Substitutions in a Minibinder Against PilZ

The starting design is a helical minibinder of 83 residues. It lays its second and third helices across the strands and adjoining loops of its target, the pilus assembly protein PilZ from Xanthomonadales. All structures and binding outcomes here are computed estimates, and none has been measured.

Target sequence: MEHRRSKRRSVENAIPVINTMTGQVLGQVGNLSVDGLMLIANKPVKSNALYQLSFHIEDSRGLPVAIEMGCHEQWSEVAQTGQFWAGFRIIDIAARDLDLLAAWVDNEG

Starting design: SEELEERFKEFQEKLKKFKRRIEESRPPSEFFKRIAKILERLFERMLERREKGELDDEEVESFLEAFFQMLEEAMKELEEEEQ

Folding the sequences together gives this model.
């Protein structure tokens, strides 16, 4: 039985994604859902790897809030631009962060 | 499956060994402590999702591969710093 796909929201402005294990930028957000992240990177994203990721989105008041999540890389490909696209499944996220993410995803402008 | 349960035990034992190696370091590395903490939390979340029926065995095996890779790399990095 196929899982339903969660709603996805694309970003309008660059949102850098930090690998909190290393403190380095891994890439930027391509799109988000309540159970996944698509990343756009300038370097290959290691296949089947685990990441602890952080980035900022805006809350309902337009204020920046940090979202942290544990993620598992699911797929990757090379775009025509030479950038690397990677899909992640969210495996760990605090309830407050999930609520903020869900609100952000539903509030597509 | 019995094979997955044995792999869960194997990972937990290796993680325990990694944590012990970190605590034996002088001074203990905050970087490796953070990695161990993250690995432990993600492993617990994977087990919880499996219990809820959110992951099939193939997905769990994929997660286990990722956990072992990350732990092995972290152990190598810790050993290199001791040199």
């Amino acid at each position: 039985m196929e899982h339903r796909r969660s709603k996805r929201r694309s970003v309008e402005n660059a949102i850098p994604v930090i690998n909190t294990m290393t403190g380095q930028v891994l890439g930027q957000v391509g799109n988000l859902s309540v159970d996944g992240l698509m990343l756009i990177a300038n370097k290959p994203v290691k296949s089947n790897a685990l990441y602890q990721l952080s980035f900022h989105i805006e809350d309902s008041r337009g204020l920046p809030v940090a979202i942290e999540m544990g993620c598992h890389e699911q797929w990757s490909e090379v775009a025509q631009t030479g950038q690397f696209w990677a899909g992640f499944r969210i495996i760990d996220i605090a309830a407050r962060d999930l609520d903020l993410l869900a609100a952000w995803v539903d509030n597509e402008g | 499956s019995e094979e997955l349960e044995e792999r869960f035990k194997e990972f937990q034992e290796k993680l325990k060994k990694f944590k012990r190696r970190i605590e034996e370091s002088r001074p203990p590395s905050e970087f490796f402590k953070r990695i161990a903490k993250i690995l432990e939390r993600l492993f617990e979340r994977m087990l919880e999702r499996r219990e809820k029926g959110e992951l099939d065995d193939e997905e769990v095996e994929s997660f286990l591969e990722a956990f072992f890779q990350m732990l092995e790399e972290a152990m190598k990095e810790l050993e290199e710093e001791e040199q």

The middle of the interface is largely hydrophobic: binder Ile38, Leu42, Phe63, Ala66, Phe67 and Met70 cover a surface that includes target Met21, Leu50, His72 and Ile91. Around it, binder Arg41 and Arg45 form salt bridges with target Asp92, binder Glu59 with target Arg89, and binder Glu73 with target Lys46. Every substitution below is in the binder.

1. Leu55→Tyr changes a residue in the loop between these helices, where leucine only grazes target Arg89. In predicted binding, the mutant is a large improvement over the starting design, and it is kept. Tyr55 rests against target Arg89 and Ile91, and binder Arg49 also reaches target Ile91. The longer, flat side chain probably covers surface that leucine cannot reach.

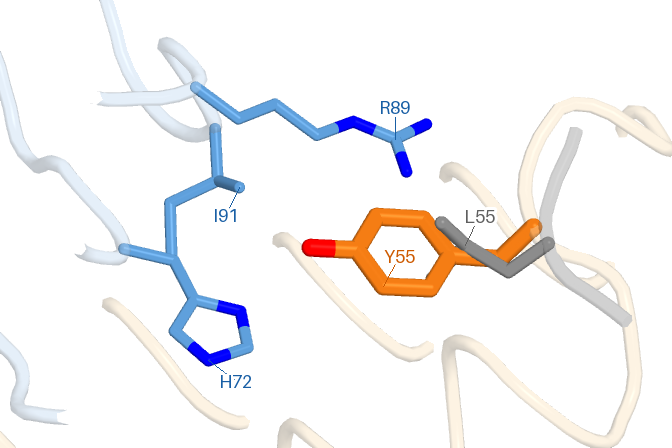
Leu55→Tyr beside target His72, Arg89 and Ile91, with the old side chain gray, the new one orange and target residues blue. Each close-up shows one of several predicted models, with close polar atoms joined by dashes; the description keeps to bonds found in a majority of the models.

2. Arg34→Leu/Ser62→Val replaces residues that hydrogen-bond to the target's Thr20 backbone and Asn48, respectively. The mutant is predicted to be a far worse binder and is discarded. It cannot be placed reliably on the target, so its contacts are unknown. Nonpolar side chains may suit these polar sites poorly, but neither substitution can be blamed individually.

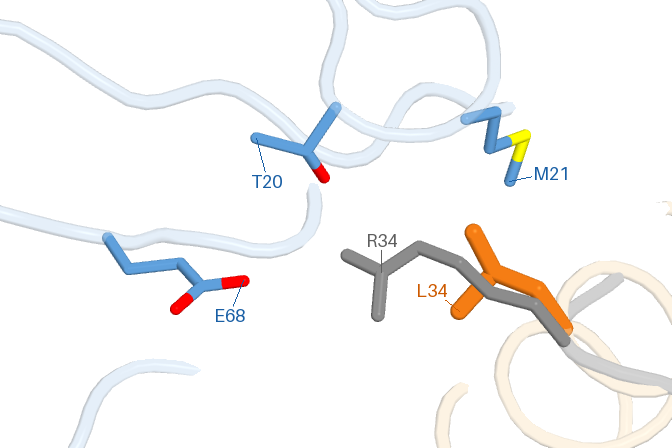
Arg34→Leu, superimposed on the earlier design's pose, near target Thr20, Met21 and Glu68.

3. Ile38→Leu/Leu42→Trp alters helix 2, where Ile38 touches target Met21 and Gln52, and Leu42 touches target Leu50, Gly70 and Ile91. The computed outcome is a gain in binding, and both substitutions are carried forward. Leu38 keeps the same partners, while Trp42 extends its reach to target Tyr51, Gln52 and Asp92 and hydrogen-bonds to that glutamine. The broad indole seems well matched to this partly polar surface, although its contribution is not separated from that of Leu38.

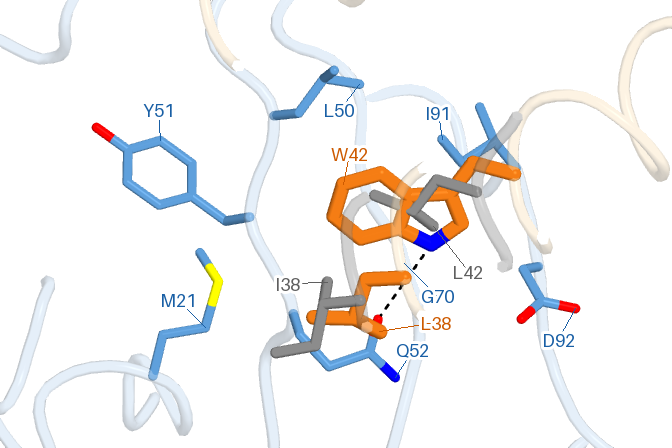
Ile38→Leu/Leu42→Trp among target Met21, Leu50, Gln52, Gly70 and Ile91.

4. Tyr55→Leu/Ala66→Val removes the ring lying on target Arg89 and enlarges an alanine seated against target Asn48 and Leu50. The resulting mutant is expected to bind much more loosely than the best design so far. Leu55 has no lasting contact with the target, while Val66 keeps alanine's partners. Given mutant 1, losing tyrosine probably accounts for much of the decline, though valine may add to it.

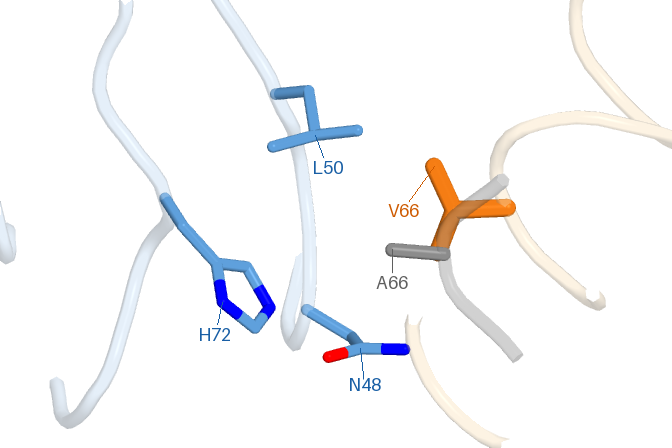
Ala66→Val beside target Asn48, Leu50 and His72.

5. Ala66→Leu changes only the alanine facing target Asn48 and Leu50. With this substitution, the complex is predicted to form less readily. Leu66 additionally reaches target His72, but binder Tyr55 leaves target Arg89 and binder Ser62 loses a hydrogen bond to target Asn48. Extra bulk at this close approach may shift the binder and disturb contacts elsewhere.

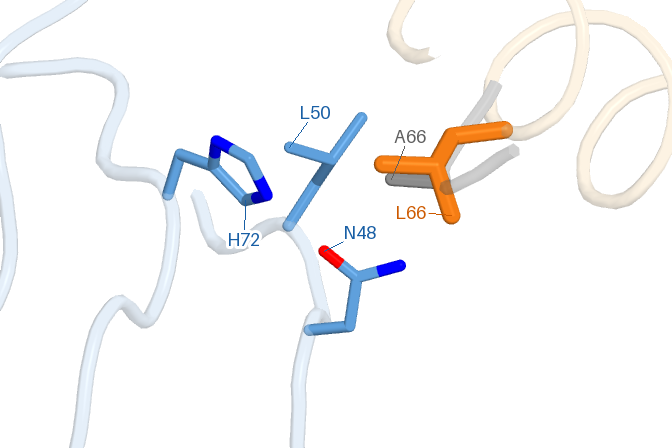
Ala66→Leu beside target Asn48, Leu50 and His72.

6. Phe63→Leu/Gln69→Arg alters helix 3, where Phe63 lies against target His72 and Ile91, and Gln69 brushes target Lys46 and Ser47. In modelled binding, the pair improves on the best design so far and is retained. Leu63 keeps the ring's partners and Arg69 hydrogen-bonds to the backbone of target Ser47, while binder Glu73 loses its salt bridge to target Lys46. The benefit could come from the new hydrogen bond, an easier fit for leucine, or both.

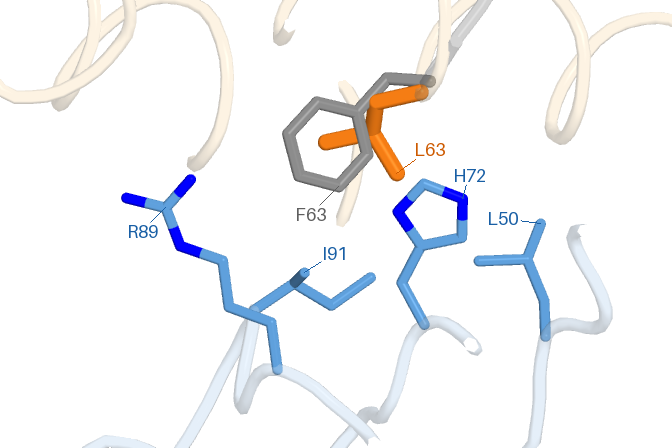
Phe63→Leu among target Leu50, His72, Arg89 and Ile91.

7. Arg45→Tyr replaces a helix 2 arginine that leans on target Asp92 and forms a salt bridge with it. The prediction is a worse binder, so arginine stays. Tyr45 contacts target Ile91 and Asp92, but hydrogen bonds from binder Arg49 to the target's Ile90 backbone and from binder Ser62 to target Asn48 disappear. A bulky, uncharged ring probably suits this acidic site less well than a flexible, positive side chain.

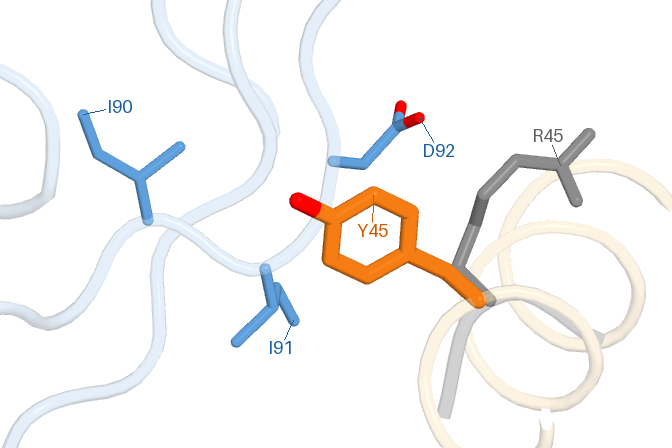
Arg45→Tyr beside target Ile90, Ile91 and Asp92.

8. Glu65→Asn removes a charge from a helix 3 position that only skims target Asn48. The computed outcome is no real change in binding, and the substitution is not adopted. Asn65 is just as peripheral, which suggests that the interface depends little on this side chain.

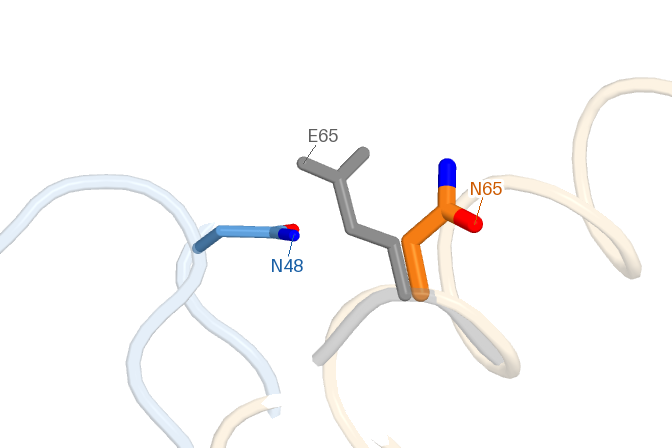
Glu65→Asn near target Asn48.

9. Ile35→Ala/Arg45→Tyr shortens a helix 2 residue resting on target Met21 and replaces the arginine paired with target Asp92. This mutant is predicted to bind more loosely than the best design so far. Ala35 scarcely reaches the methionine, and Tyr45 lies on target Ile91 and Asp92, with the same hydrogen bonds lost as in mutant 7. Tyrosine alone is unfavorable, so the cost of Ala35 is uncertain.

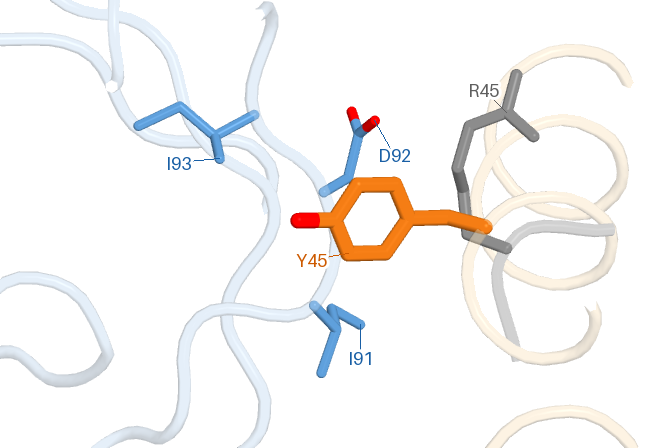
Arg45→Tyr beside target Ile91, Asp92 and Ile93.

10. Arg45→Tyr/Ala74→Ile combines the same replacement beside target Asp92 with one at a helix 3 alanine that has no persistent target contact. For predicted binding, this is a step backward. Ile74 also stays clear of the target, and Tyr45 again meets target Ile91 and Asp92. The ring is the likely liability, even though binder Glu73 regains its salt bridge to target Lys46.

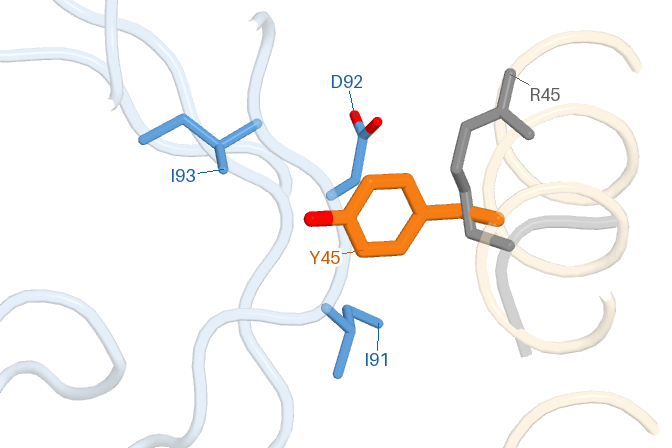
Arg45→Tyr with target Ile91, Asp92 and Ile93.

11. Phe31→Ile/Leu63→Ala changes a helix 2 residue at the fringe of target Met21 and the leucine covering target His72 and Ile91. By computation it is probably a neutral change, and it is not kept. Ile31 remains marginal, Ala63 only grazes the histidine, and binder Trp42 loses its hydrogen bond to target Gln52. New links from binder Arg69 to the target's Asn48 backbone and from binder Glu73 to target Lys46 may compensate.

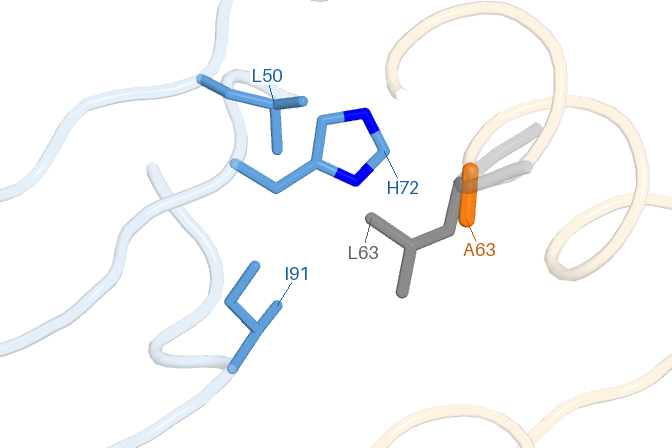
Leu63→Ala beside target Leu50, His72 and Ile91.

12. Phe31→Tyr/Leu63→Val varies the same residues, one near target Met21 and the other against target His72 and Ile91. The predicted outcome is essentially unchanged binding, and the best design so far stands. Tyr31 settles onto the methionine, while Val63 holds the histidine but gives up the isoleucine. Together with mutant 11, this suggests that position 63 tolerates smaller nonpolar residues, at least alongside these changes at position 31.

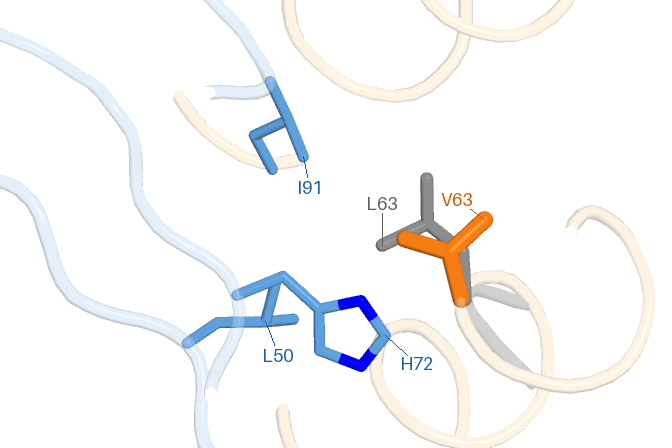
Leu63→Val beside target Leu50, His72 and Ile91.

13. Arg49→Gln/Met70→Pro replaces an arginine that hydrogen-bonds to the target's Ile90 backbone, close to the like charge of target Arg89, and a methionine lying on target Leu50. The mutant is expected to bind less tightly than the best design so far. Gln49 loses regular contact, and Pro70 hardly reaches the leucine. Proline may also distort helix 3, since it cannot donate a backbone hydrogen bond. Any relief of charge repulsion seems outweighed, though either substitution could be responsible.

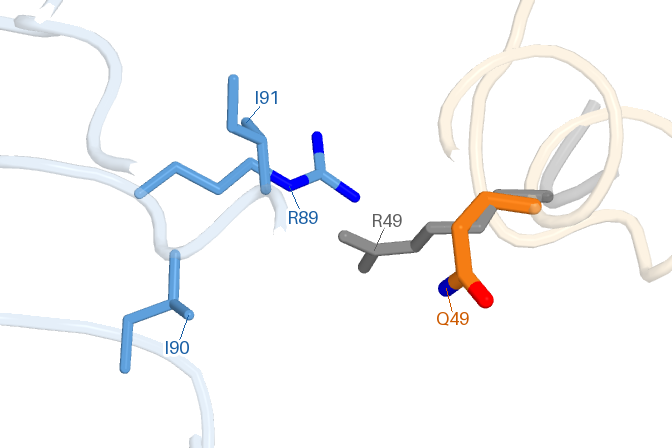
Arg49→Gln near target Arg89, Ile90 and Ile91.

14. Glu65→Tyr/Arg69→Ala changes the glutamate skimming target Asn48 and the arginine bonded to the backbone of target Ser47. With these substitutions, the complex is predicted to form about as readily, and neither is adopted. Tyr65 stays at the margin and Ala69 makes no stable contact. The arginine's hydrogen bond therefore appears dispensable, which cautions against crediting it for mutant 6.

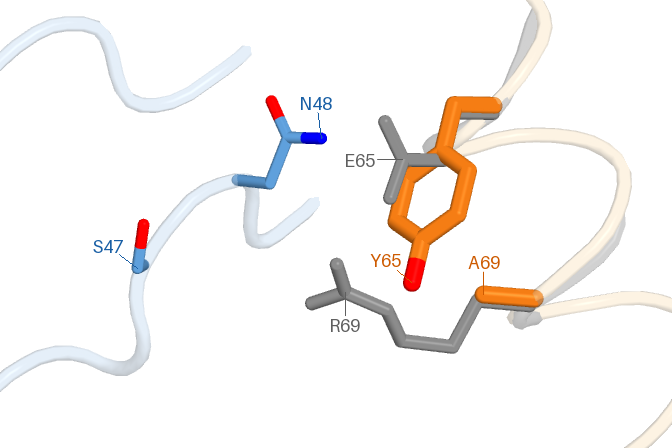
Glu65→Tyr/Arg69→Ala near target Ser47 and Asn48.

15. Arg41→Gln/Arg45→Phe replaces both arginines that form salt bridges with target Asp92. In computed binding, the mutant falls behind the best design so far. Gln41 hydrogen-bonds to the aspartate and Phe45 rests on it and on target Ile91, while binder Arg49 loses its bond to the target's Ile90 backbone. Lost charge complementarity and a ring at position 45 are both plausible causes.

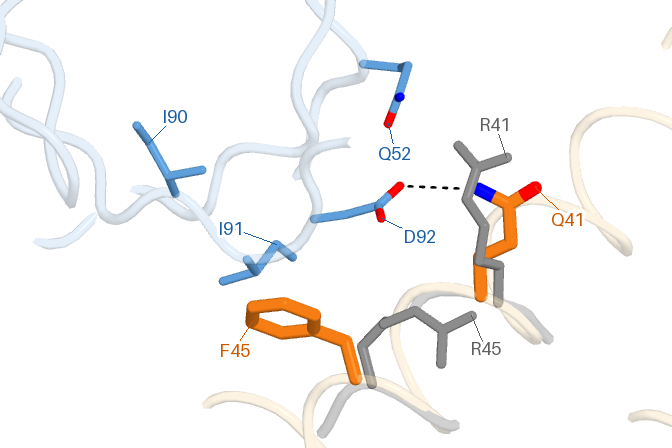
Arg41→Gln/Arg45→Phe among target Gln52, Ile90, Ile91 and Asp92.

16. Arg45→Lys/Ser62→Gln exchanges an arginine paired with target Asp92 and a serine bonded to target Asn48. The change is predicted to be roughly neutral and is not carried forward. Lys45 only brushes target Ile91 and Asp92, and Gln62 keeps just the backbone hydrogen bond to the asparagine. The salt bridge at position 45 thus seems unnecessary in itself: retaining positive charge nearby, or simply avoiding a ring, may be enough.

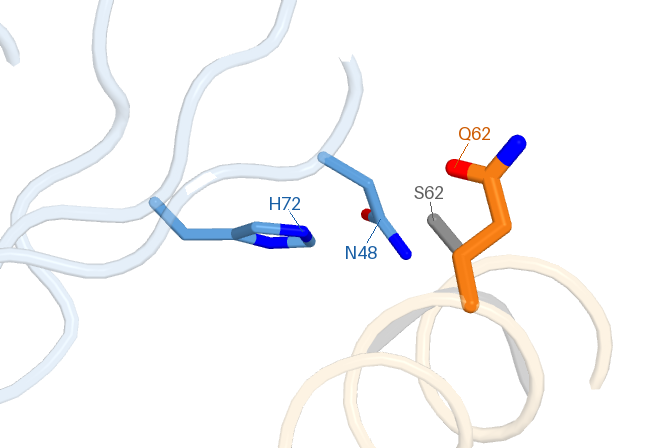
Ser62→Gln beside target Asn48 and His72.

17. Phe67→Leu trims a helix 3 residue that sits against target Leu50. The computed outcome is no appreciable change in binding, so phenylalanine stays. Leu67 keeps the contact, although binder Trp42 loses its hydrogen bond to target Gln52. A hydrophobic side chain appears sufficient here, whether aromatic or not.

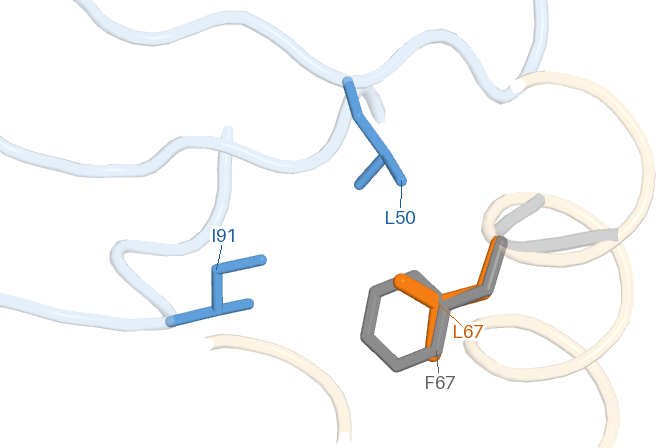
Phe67→Leu beside target Leu50 and Ile91.

The best design overall is mutant 6, which carries Ile38→Leu/Leu42→Trp/Leu55→Tyr/Phe63→Leu/Gln69→Arg and is predicted to bind far better than the starting design.

Final design: SEELEERFKEFQEKLKKFKRRIEESRPPSEFFKRIAKLLERWFERMLERREKGEYDDEEVESLLEAFFRMLEEAMKELEEEEQ

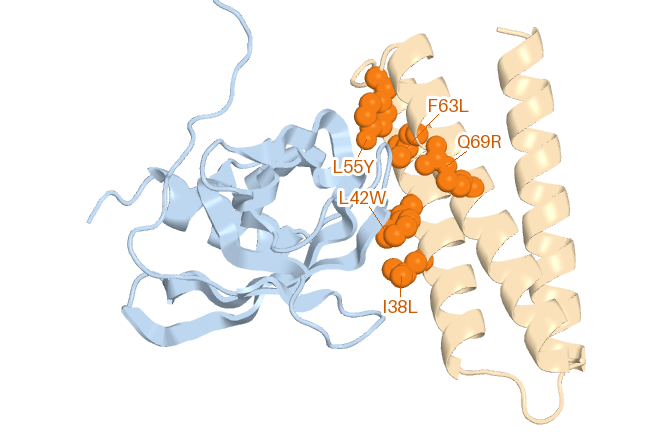
The final complex, with the target pale blue, the binder pale orange and side chains that differ from the start as orange spheres.

The predictions favor a binder that covers the strands of PilZ with well-placed aromatic and aliphatic side chains. The clearest single preference is for tyrosine at binder position 55, against target Arg89. Tryptophan at 42, spanning target Leu50, Gln52 and Ile91, is favored together with leucine at 38 over target Met21. On helix 3, nonpolar residues at 63 and 67 complete the patch with some freedom in size, whereas position 66 does best with the small alanine.

Around this center, the predictions favor positive side chains at binder positions 41 and 45, facing target Asp92. Binder Arg34, Arg49, Met70 and a polar residue at 62 are worth preserving, though the evidence comes only from paired substitutions, while positions 31, 65 and 69 appear permissive. The changes to avoid are an aromatic ring at 45, added bulk at 66, loss of Tyr55, nonpolar residues at 34 and 62 together, and probably proline within helix 3.